The target is an XRE family transcriptional regulator from Burkholderiaceae.

Target sequence: MTPEQQLDFLQSANERDIAKYLATRVRGERVRAGFSQAAFAEKAGVALRTYKRFELHGVGSIETLARIFMAMGHARGFYTLFPQPKPTPQLTAVERVRSMNPTNTKPR

Starting binder, the first template: SEKERAYRIAKRQVRYLYMAVDDSDPEIGRASQRALDALEAYEILGEGNDGERSDDLLRALIEALSALKRVLRRRAAQ

Structure prediction before any mutation:
Amino acid sequence: MTPEQQLDFLQSANERDIAKYLATRVRGERVRAGFSQAAFAEKAGVALRTYKRFELHGVGSIETLARIFMAMGHARGFYTLFPQPKPTPQLTAVERVRSMNPTNTKPR
Amino acid sequence: SEKERAYRIAKRQVRYLYMAVDDSDPEIGRASQRALDALEAYEILGEGNDGERSDDLLRALIEALSALKRVLRRRAAQ
């Protein structure tokens, strides 16, 4: 599937489809990197049977997913899913007091 | 339907074998990946559809599963 087809698929996918899509993408990267399942599971610190179940069904704990992303060097990708909003200006304690009591008495 | 039954049987066998095989042998690894790729392609593009593409994808799944079984039988005989 092309990138555009993948994005269209994901836009209408249910949760099971999304999980299996992720597992398929992980499997593809493992194969391209030349790892057997056993070697990659060891690298990620995940039991082999747990890893196989993830690859096959897209199931596992959030910790398992995190370990897999760490082993692939993709942990930073999670930041892009939930980028921080731009900070709104925050009033300091002094600024908050001034805004609540707008009598502006300059030192005279 | 016979198409649905063939799919269910193939799915069960691909899933079972994928859990059981040791893919440190590269030939087993390639055959098991091709079988799982074919299963997933059918599930994404063929399941629930009627037509030549859906039938071709199911045939490819059955062929990939058969190829995996042949590799496993050959290795078991060595």
């Amino acid at each position: 599937m092309t990138p555009e087809q993948q994005l269209d698929f994901l836009q209408s996918a249910n949760e099971r489809d999304i999980a299996k899509y992720l597992a398929t993408r992980v499997r593809g990267e493992r194969v391209r990197a030349g790892f057997s399942q056993a070697a990659f599971a060891e690298k990620a610190g995940v039991a082999l049977r747990t890893y196989k179940r993830f690859e096959l069904h897209g199931v596992g704990s959030i910790e398992t997913l995190a370990r897999i992303f760490m082993a692939m060097g993709h942990a930073r990708g999670f930041y892009t899913l939930f980028p921080q909003p731009k900070p709104t200006p925050q009033l300091t304690a002094v600024e908050r007091v001034r805004s609540m009591n707008p009598t502006n008495t300059k030192p005279r | 339907s016979e198409k649905e039954r063939a799919y269910r049987i193939a799915k069960r066998q691909v899933r079972y074998l994928y859990m059981a095989v040791d893919d440190s042998d590269p030939e087993i690894g390639r055959a098991s990946q091709r079988a799982l790729d074919a299963l997933e392609a059918y599930e994404i593009l063929g399941e629930g559809n009627d037509g030549e593409r859906s039938d071709d994808l199911l045939r490819a799944l059955i062929e990939a599963l058969s190829a995996l079984k042949r590799v496993l039988r050959r290795r078991a005989a060595q």

All structures and binding outcomes here are computational predictions, and none has been measured.

## Design 1

What does E40→N, in the binder's second helix, do?

Result: It is predicted to boost binding, and this design becomes the template. E40 makes a hydrogen bond to target T24 and a salt bridge to target R27, whereas N40 only grazes them. New packing elsewhere may compensate: binder M19 meets target R53, and binder I44 meets target F9.

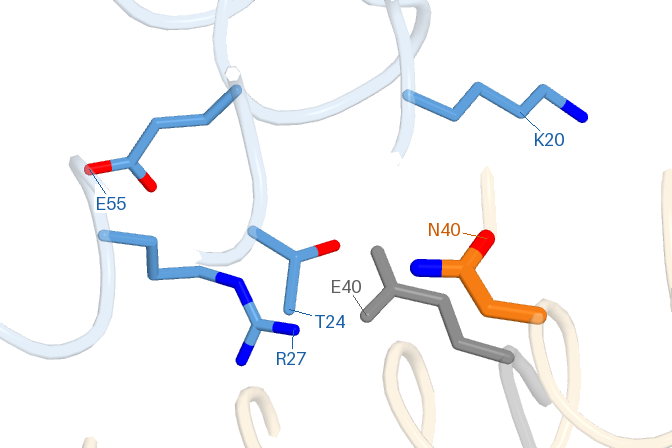
E40→N near target K20, T24 and R27, with the old side chain gray, the new one orange and target residues blue. Only one of the repeated predictions is pictured each time, with dashes for its possible hydrogen bonds; the text counts only contacts that most of the models share.

## Design 2

How does R15→P, in the first helix, fare?

Result: It greatly underperforms in silico. R15 rests against target L56 and H57, but the proline variant has no reliable pose. Proline lacks a backbone NH and probably distorts the helix.

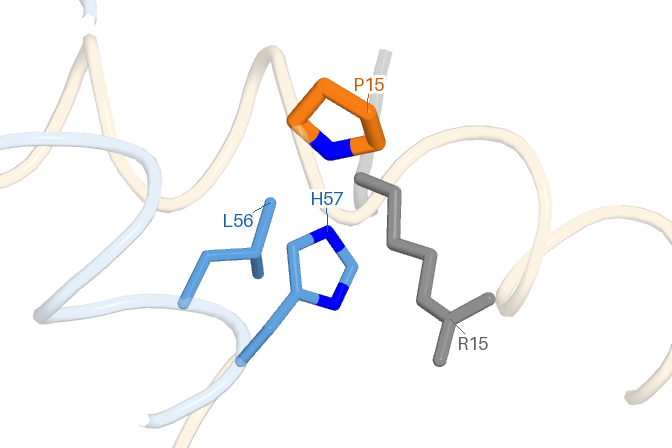
R15→P, laid onto the template's pose, beside target L56 and H57.

## Design 3

What follows from M19→F in the first helix?

Result: The predicted effect is strongly negative. M19 lies against target R49, K52, R53 and L56; with phenylalanine, the binder's placement becomes uncertain. A rigid ring may not fit where flexible methionine does.

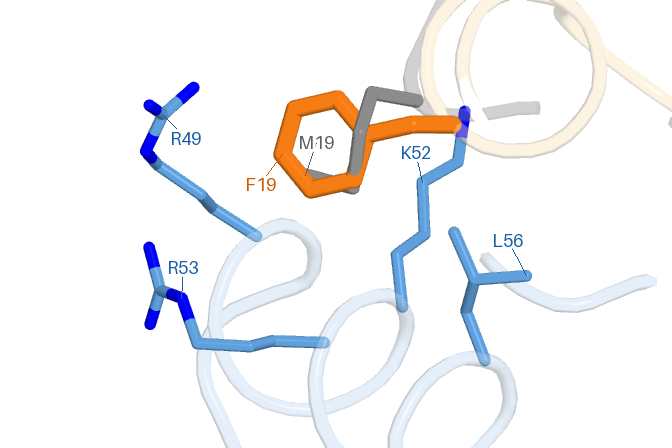
M19→F among target R49, K52, R53 and L56.

## Design 4

What happens with Y18→E, also in the first helix?

Result: It is predicted to diminish binding sharply. Y18 hydrogen-bonds to target Q37 and E55, makes a backbone hydrogen bond with target K52 and leans on target L56. Glutamate yields no dependable complex, plausibly because it removes the ring and brings negative charge near target E55.

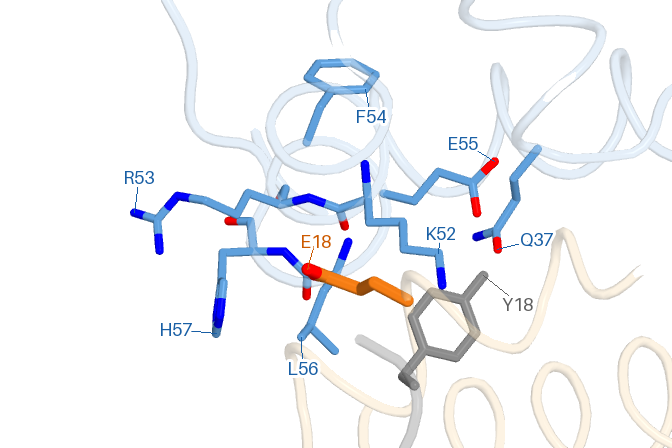
Y18→E, laid onto the template's pose, near target Q37, K52, E55 and L56.

## Design 5

How does L36→S, in the second helix, compare with the template?

Result: It underperforms in silico. L36 sits against target R27 and L56, while the small, polar serine only brushes the latter. Binder D37 also loses its salt bridge to target R27. Leucine's nonpolar bulk seems to support this whole patch.

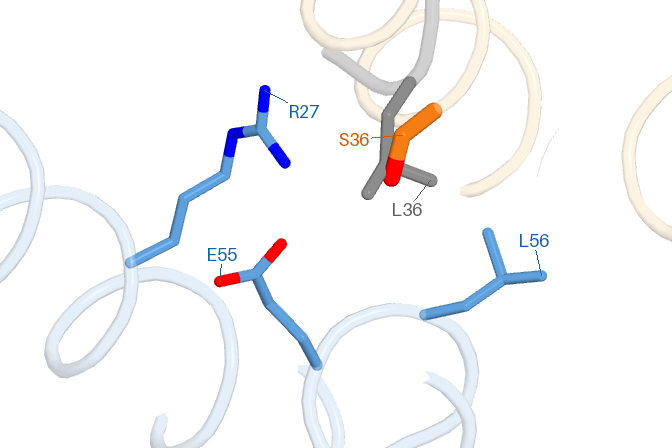
L36→S beside target R27, E55 and L56.

## Design 6

What is the effect of Y18→L?

Result: Predicted binding falls steeply, and no convincing pose emerges. Leucine is hydrophobic but cannot reproduce tyrosine's hydrogen bonds to target Q37 and E55. Together with the glutamate variant, this suggests that the site needs both ring and hydroxyl.

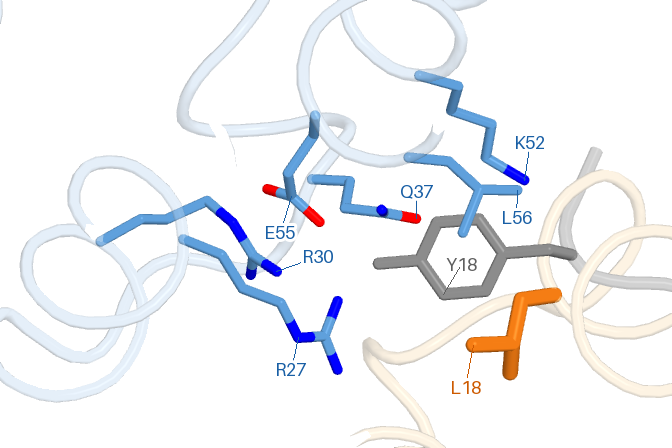
Y18→L near target Q37, K52, E55 and L56.

## Design 7

What does A20→R, at the end of the first helix, do?

Result: It greatly outperforms in silico and joins N40 in the template. Alanine and arginine alike make only glancing contact with target K52, so the contacts do not explain the gain.

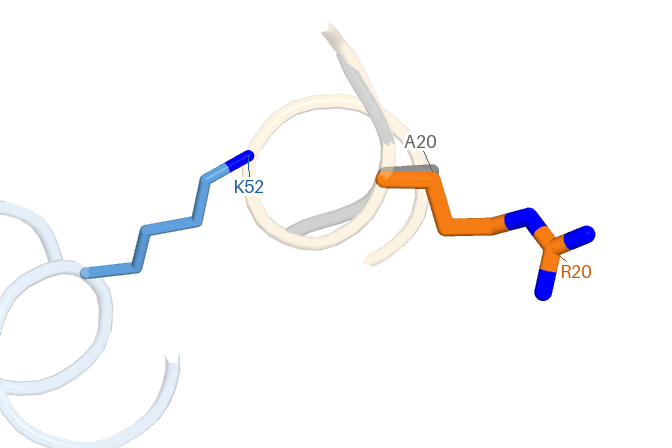
A20→R beside target K52.

## Design 8

How do the loop replacements V21→D/D23→H fare?

Result: Their predicted effect is strongly negative. In the template, V21 has a backbone hydrogen bond with target K52, and D23 forms a salt bridge to target R30 while nestling against target S36 and Q37. The variant cannot be placed with confidence. Losing the D23 carboxylate may matter, but this design cannot separate the two replacements.

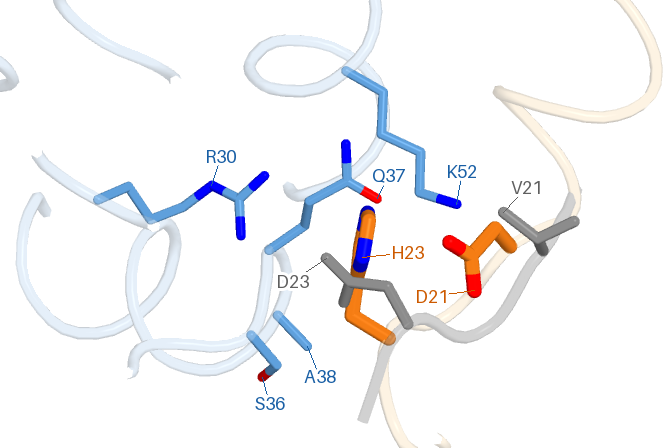
V21→D/D23→H, laid onto the template's pose, near target R30, S36, Q37 and K52.

## Design 9

What comes of R15→E/I44→M, in the first and second helices?

Result: The pair is predicted to boost binding, and both enter the template. Their partners stay the same: target L56 and H57 for position 15, and target F9 for position 44. Glutamate may better suit this generally basic surface, or methionine may mould better to the aromatic ring, but neither is tested alone.

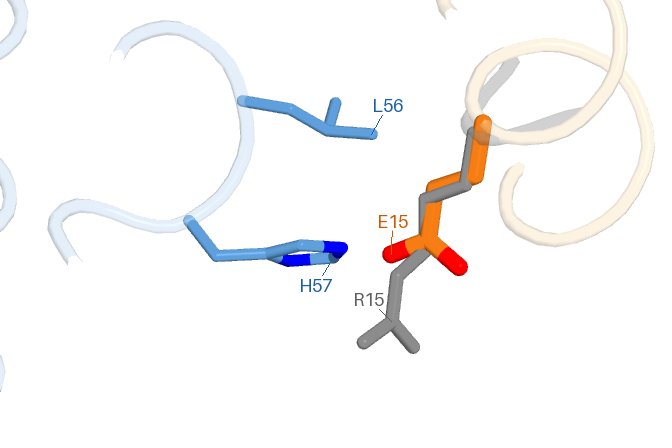
R15→E beside target L56 and H57.

## Design 10

What happens with Q33→D in the second helix?

Result: It underperforms by a wide margin in silico. Q33 hydrogen-bonds to target R27 and lies against both that arginine and target V31. With aspartate, the binder adopts a different pose, in which D33 forms salt bridges to target R49 and K52. These apparently fail to make up for the original arrangement.

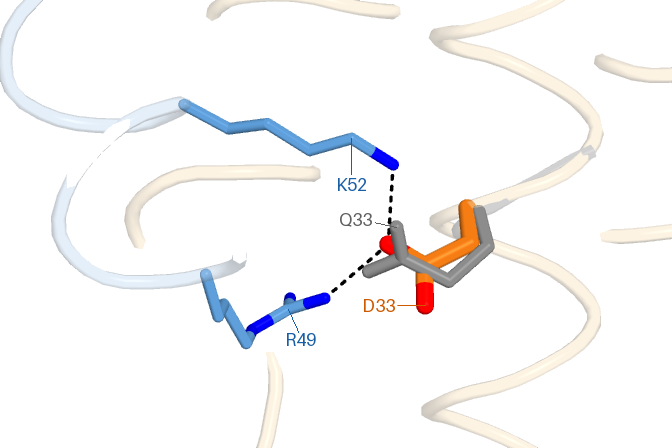
Q33→D near target R49 and K52, with the old binder laid onto the new pose.

## Design 11

How does R20→Q compare with the template?

Result: The predicted effect is about neutral, and the template keeps R20. Glutamine, like arginine, scarcely reaches target K52, so positive charge seems unnecessary here. Why these longer polar residues fare better than alanine remains unclear.

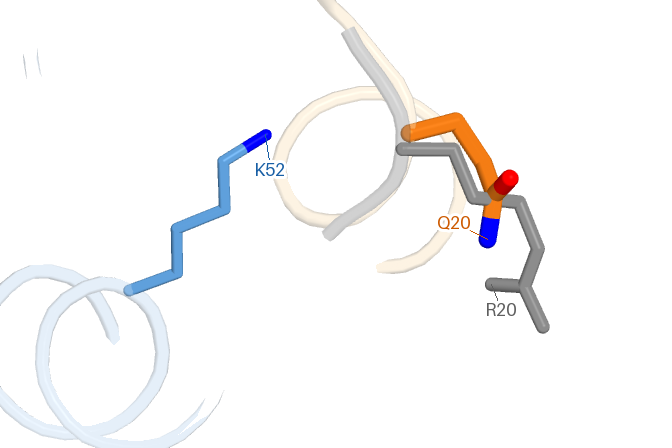
R20→Q beside target K52.

## Design 12

What does Y18→H/E43→Y, spanning the first two helices, do?

Result: It is predicted to diminish binding greatly. H18 keeps tyrosine's contacts with target Q37, K52 and L56 but loses the hydrogen bond to target E55, perhaps because it is shorter. At position 43, a salt bridge to target K20 gives way to packing against target F9, D17 and K20 and a hydrogen bond to that aspartate. Either loss could be responsible.

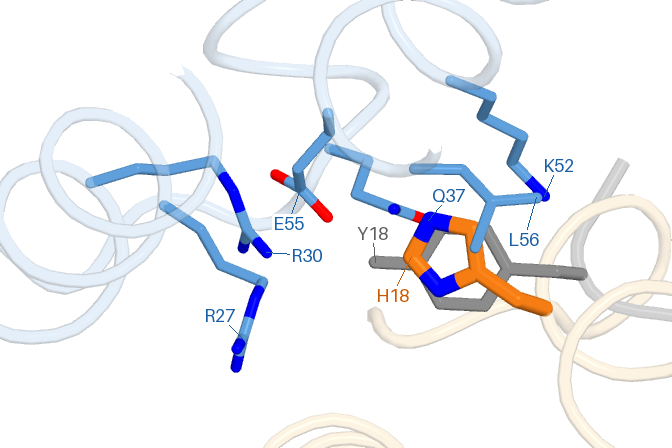
Y18→H near target Q37, K52, E55 and L56.

## Design 13

What follows from N40→Y?

Result: The predicted effect is negative. In the current template, N40 hydrogen-bonds to target K20. Tyrosine trades that bond for packing against target T24, and binder K11 now sits near the like-charged target K20. A compact amide appears to suit this spot better than a bulky ring.

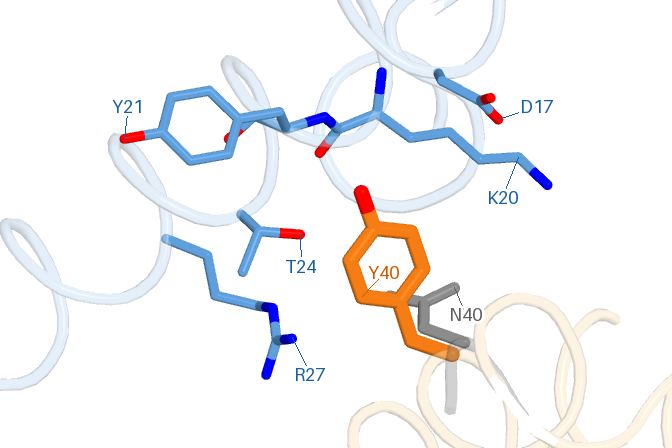
N40→Y near target K20, T24 and R27.

## Design 14

How does Q33→T/N40→E, within the second helix, fare?

Result: It underperforms in silico. T33 loses glutamine's hold on target R27 and only skims target V31. E40 gains salt bridges to target K20 and R27, but binder E43 loses its own to that lysine, so the acids may compete. Neither replacement is isolated here, although design 1 also favors asparagine over glutamate.

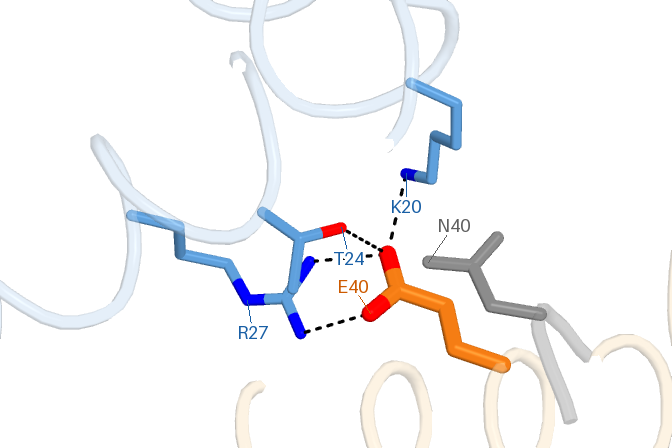
N40→E near target K20, T24 and R27.

## Design 15

What does the loop replacement V21→D do alone?

Result: Predicted binding drops sharply. The backbone hydrogen bond with target K52 survives, but binder D23 loses its salt bridge to target R30 and its packing against target Q37. Another acid probably shifts this already acidic loop, which could also account for design 8.

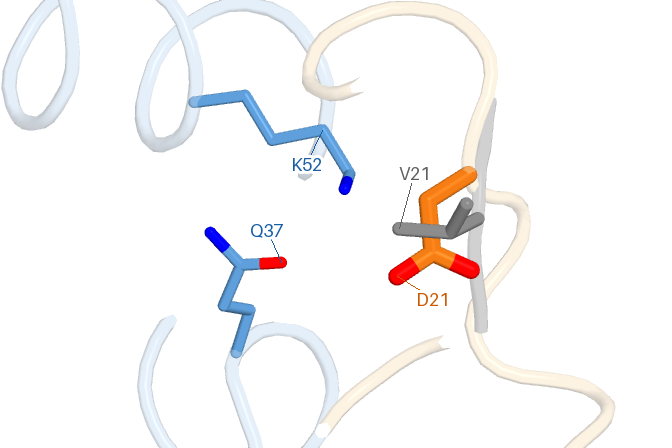
V21→D beside target Q37 and K52.

## Design 16

What is the effect of D37→G in the second helix?

Result: The predicted effect is strongly negative. Binder D37 forms a salt bridge with target R27, which glycine hardly contacts. The lost charge pair is a likely cause, and glycine may also loosen the helix.

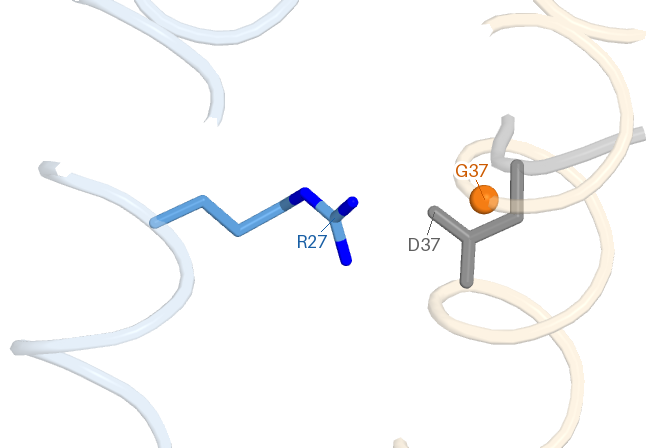
D37→G beside target R27.

## Design 17

How does Q33→A compare with the template?

Result: It is predicted to diminish binding. Alanine gives up the hydrogen bond to target R27 and the packing against target V31. As with aspartate and threonine, the side chain may simply be too short to do glutamine's job.

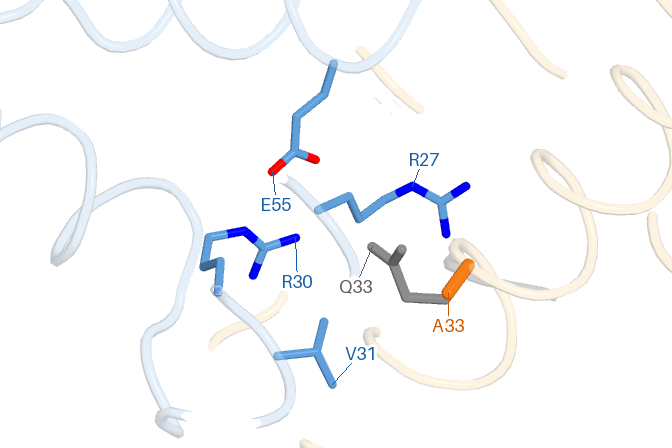
Q33→A near target R27 and V31.

## What the predictions favor

The best overall is design 9, which carries R15→E/A20→R/E40→N/I44→M. It far outperforms the starting binder in silico, and its interface is predicted with confidence.

Final sequence: SEKERAYRIAKRQVEYLYMRVDDSDPEIGRASQRALDALNAYEMLGEGNDGERSDDLLRALIEALSALKRVLRRRAAQ

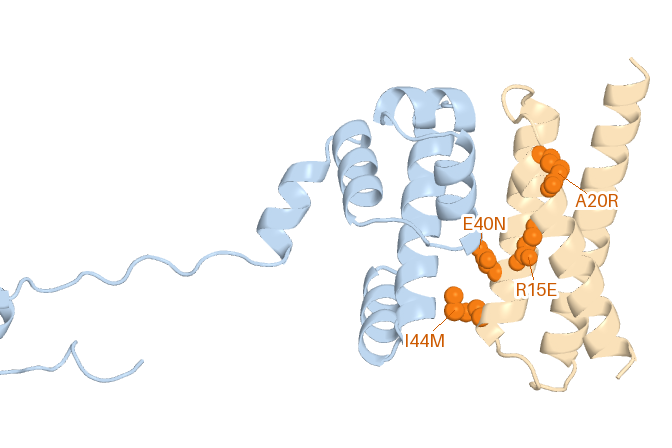
The final complex, with the target pale blue, the binder pale orange and side chains that differ from the start as orange spheres.

On the binder's first helix, the predictions favor tyrosine at 18 to link target Q37 and E55, and flexible methionine at 19 against target R49, K52, R53 and L56. In the loop, they favor valine at 21 and an aspartate at 23 that pairs with target R30.

On the second helix, they favor surrounding target R27 with a long amide at 33, a bulky nonpolar residue at 36 and an acid at 37. Asparagine at 40 and glutamate at 43 engage target K20. Arginine or glutamine suits binder position 20, while binder E15 and M44 are supported only as a pair.

The predictions argue against proline at 15, replacing Y18, phenylalanine at 19, aspartate at 21, smaller side chains at 33, 36 or 37, and glutamate or tyrosine at 40. Although this target surface is basic, an added salt bridge does not by itself improve predicted binding.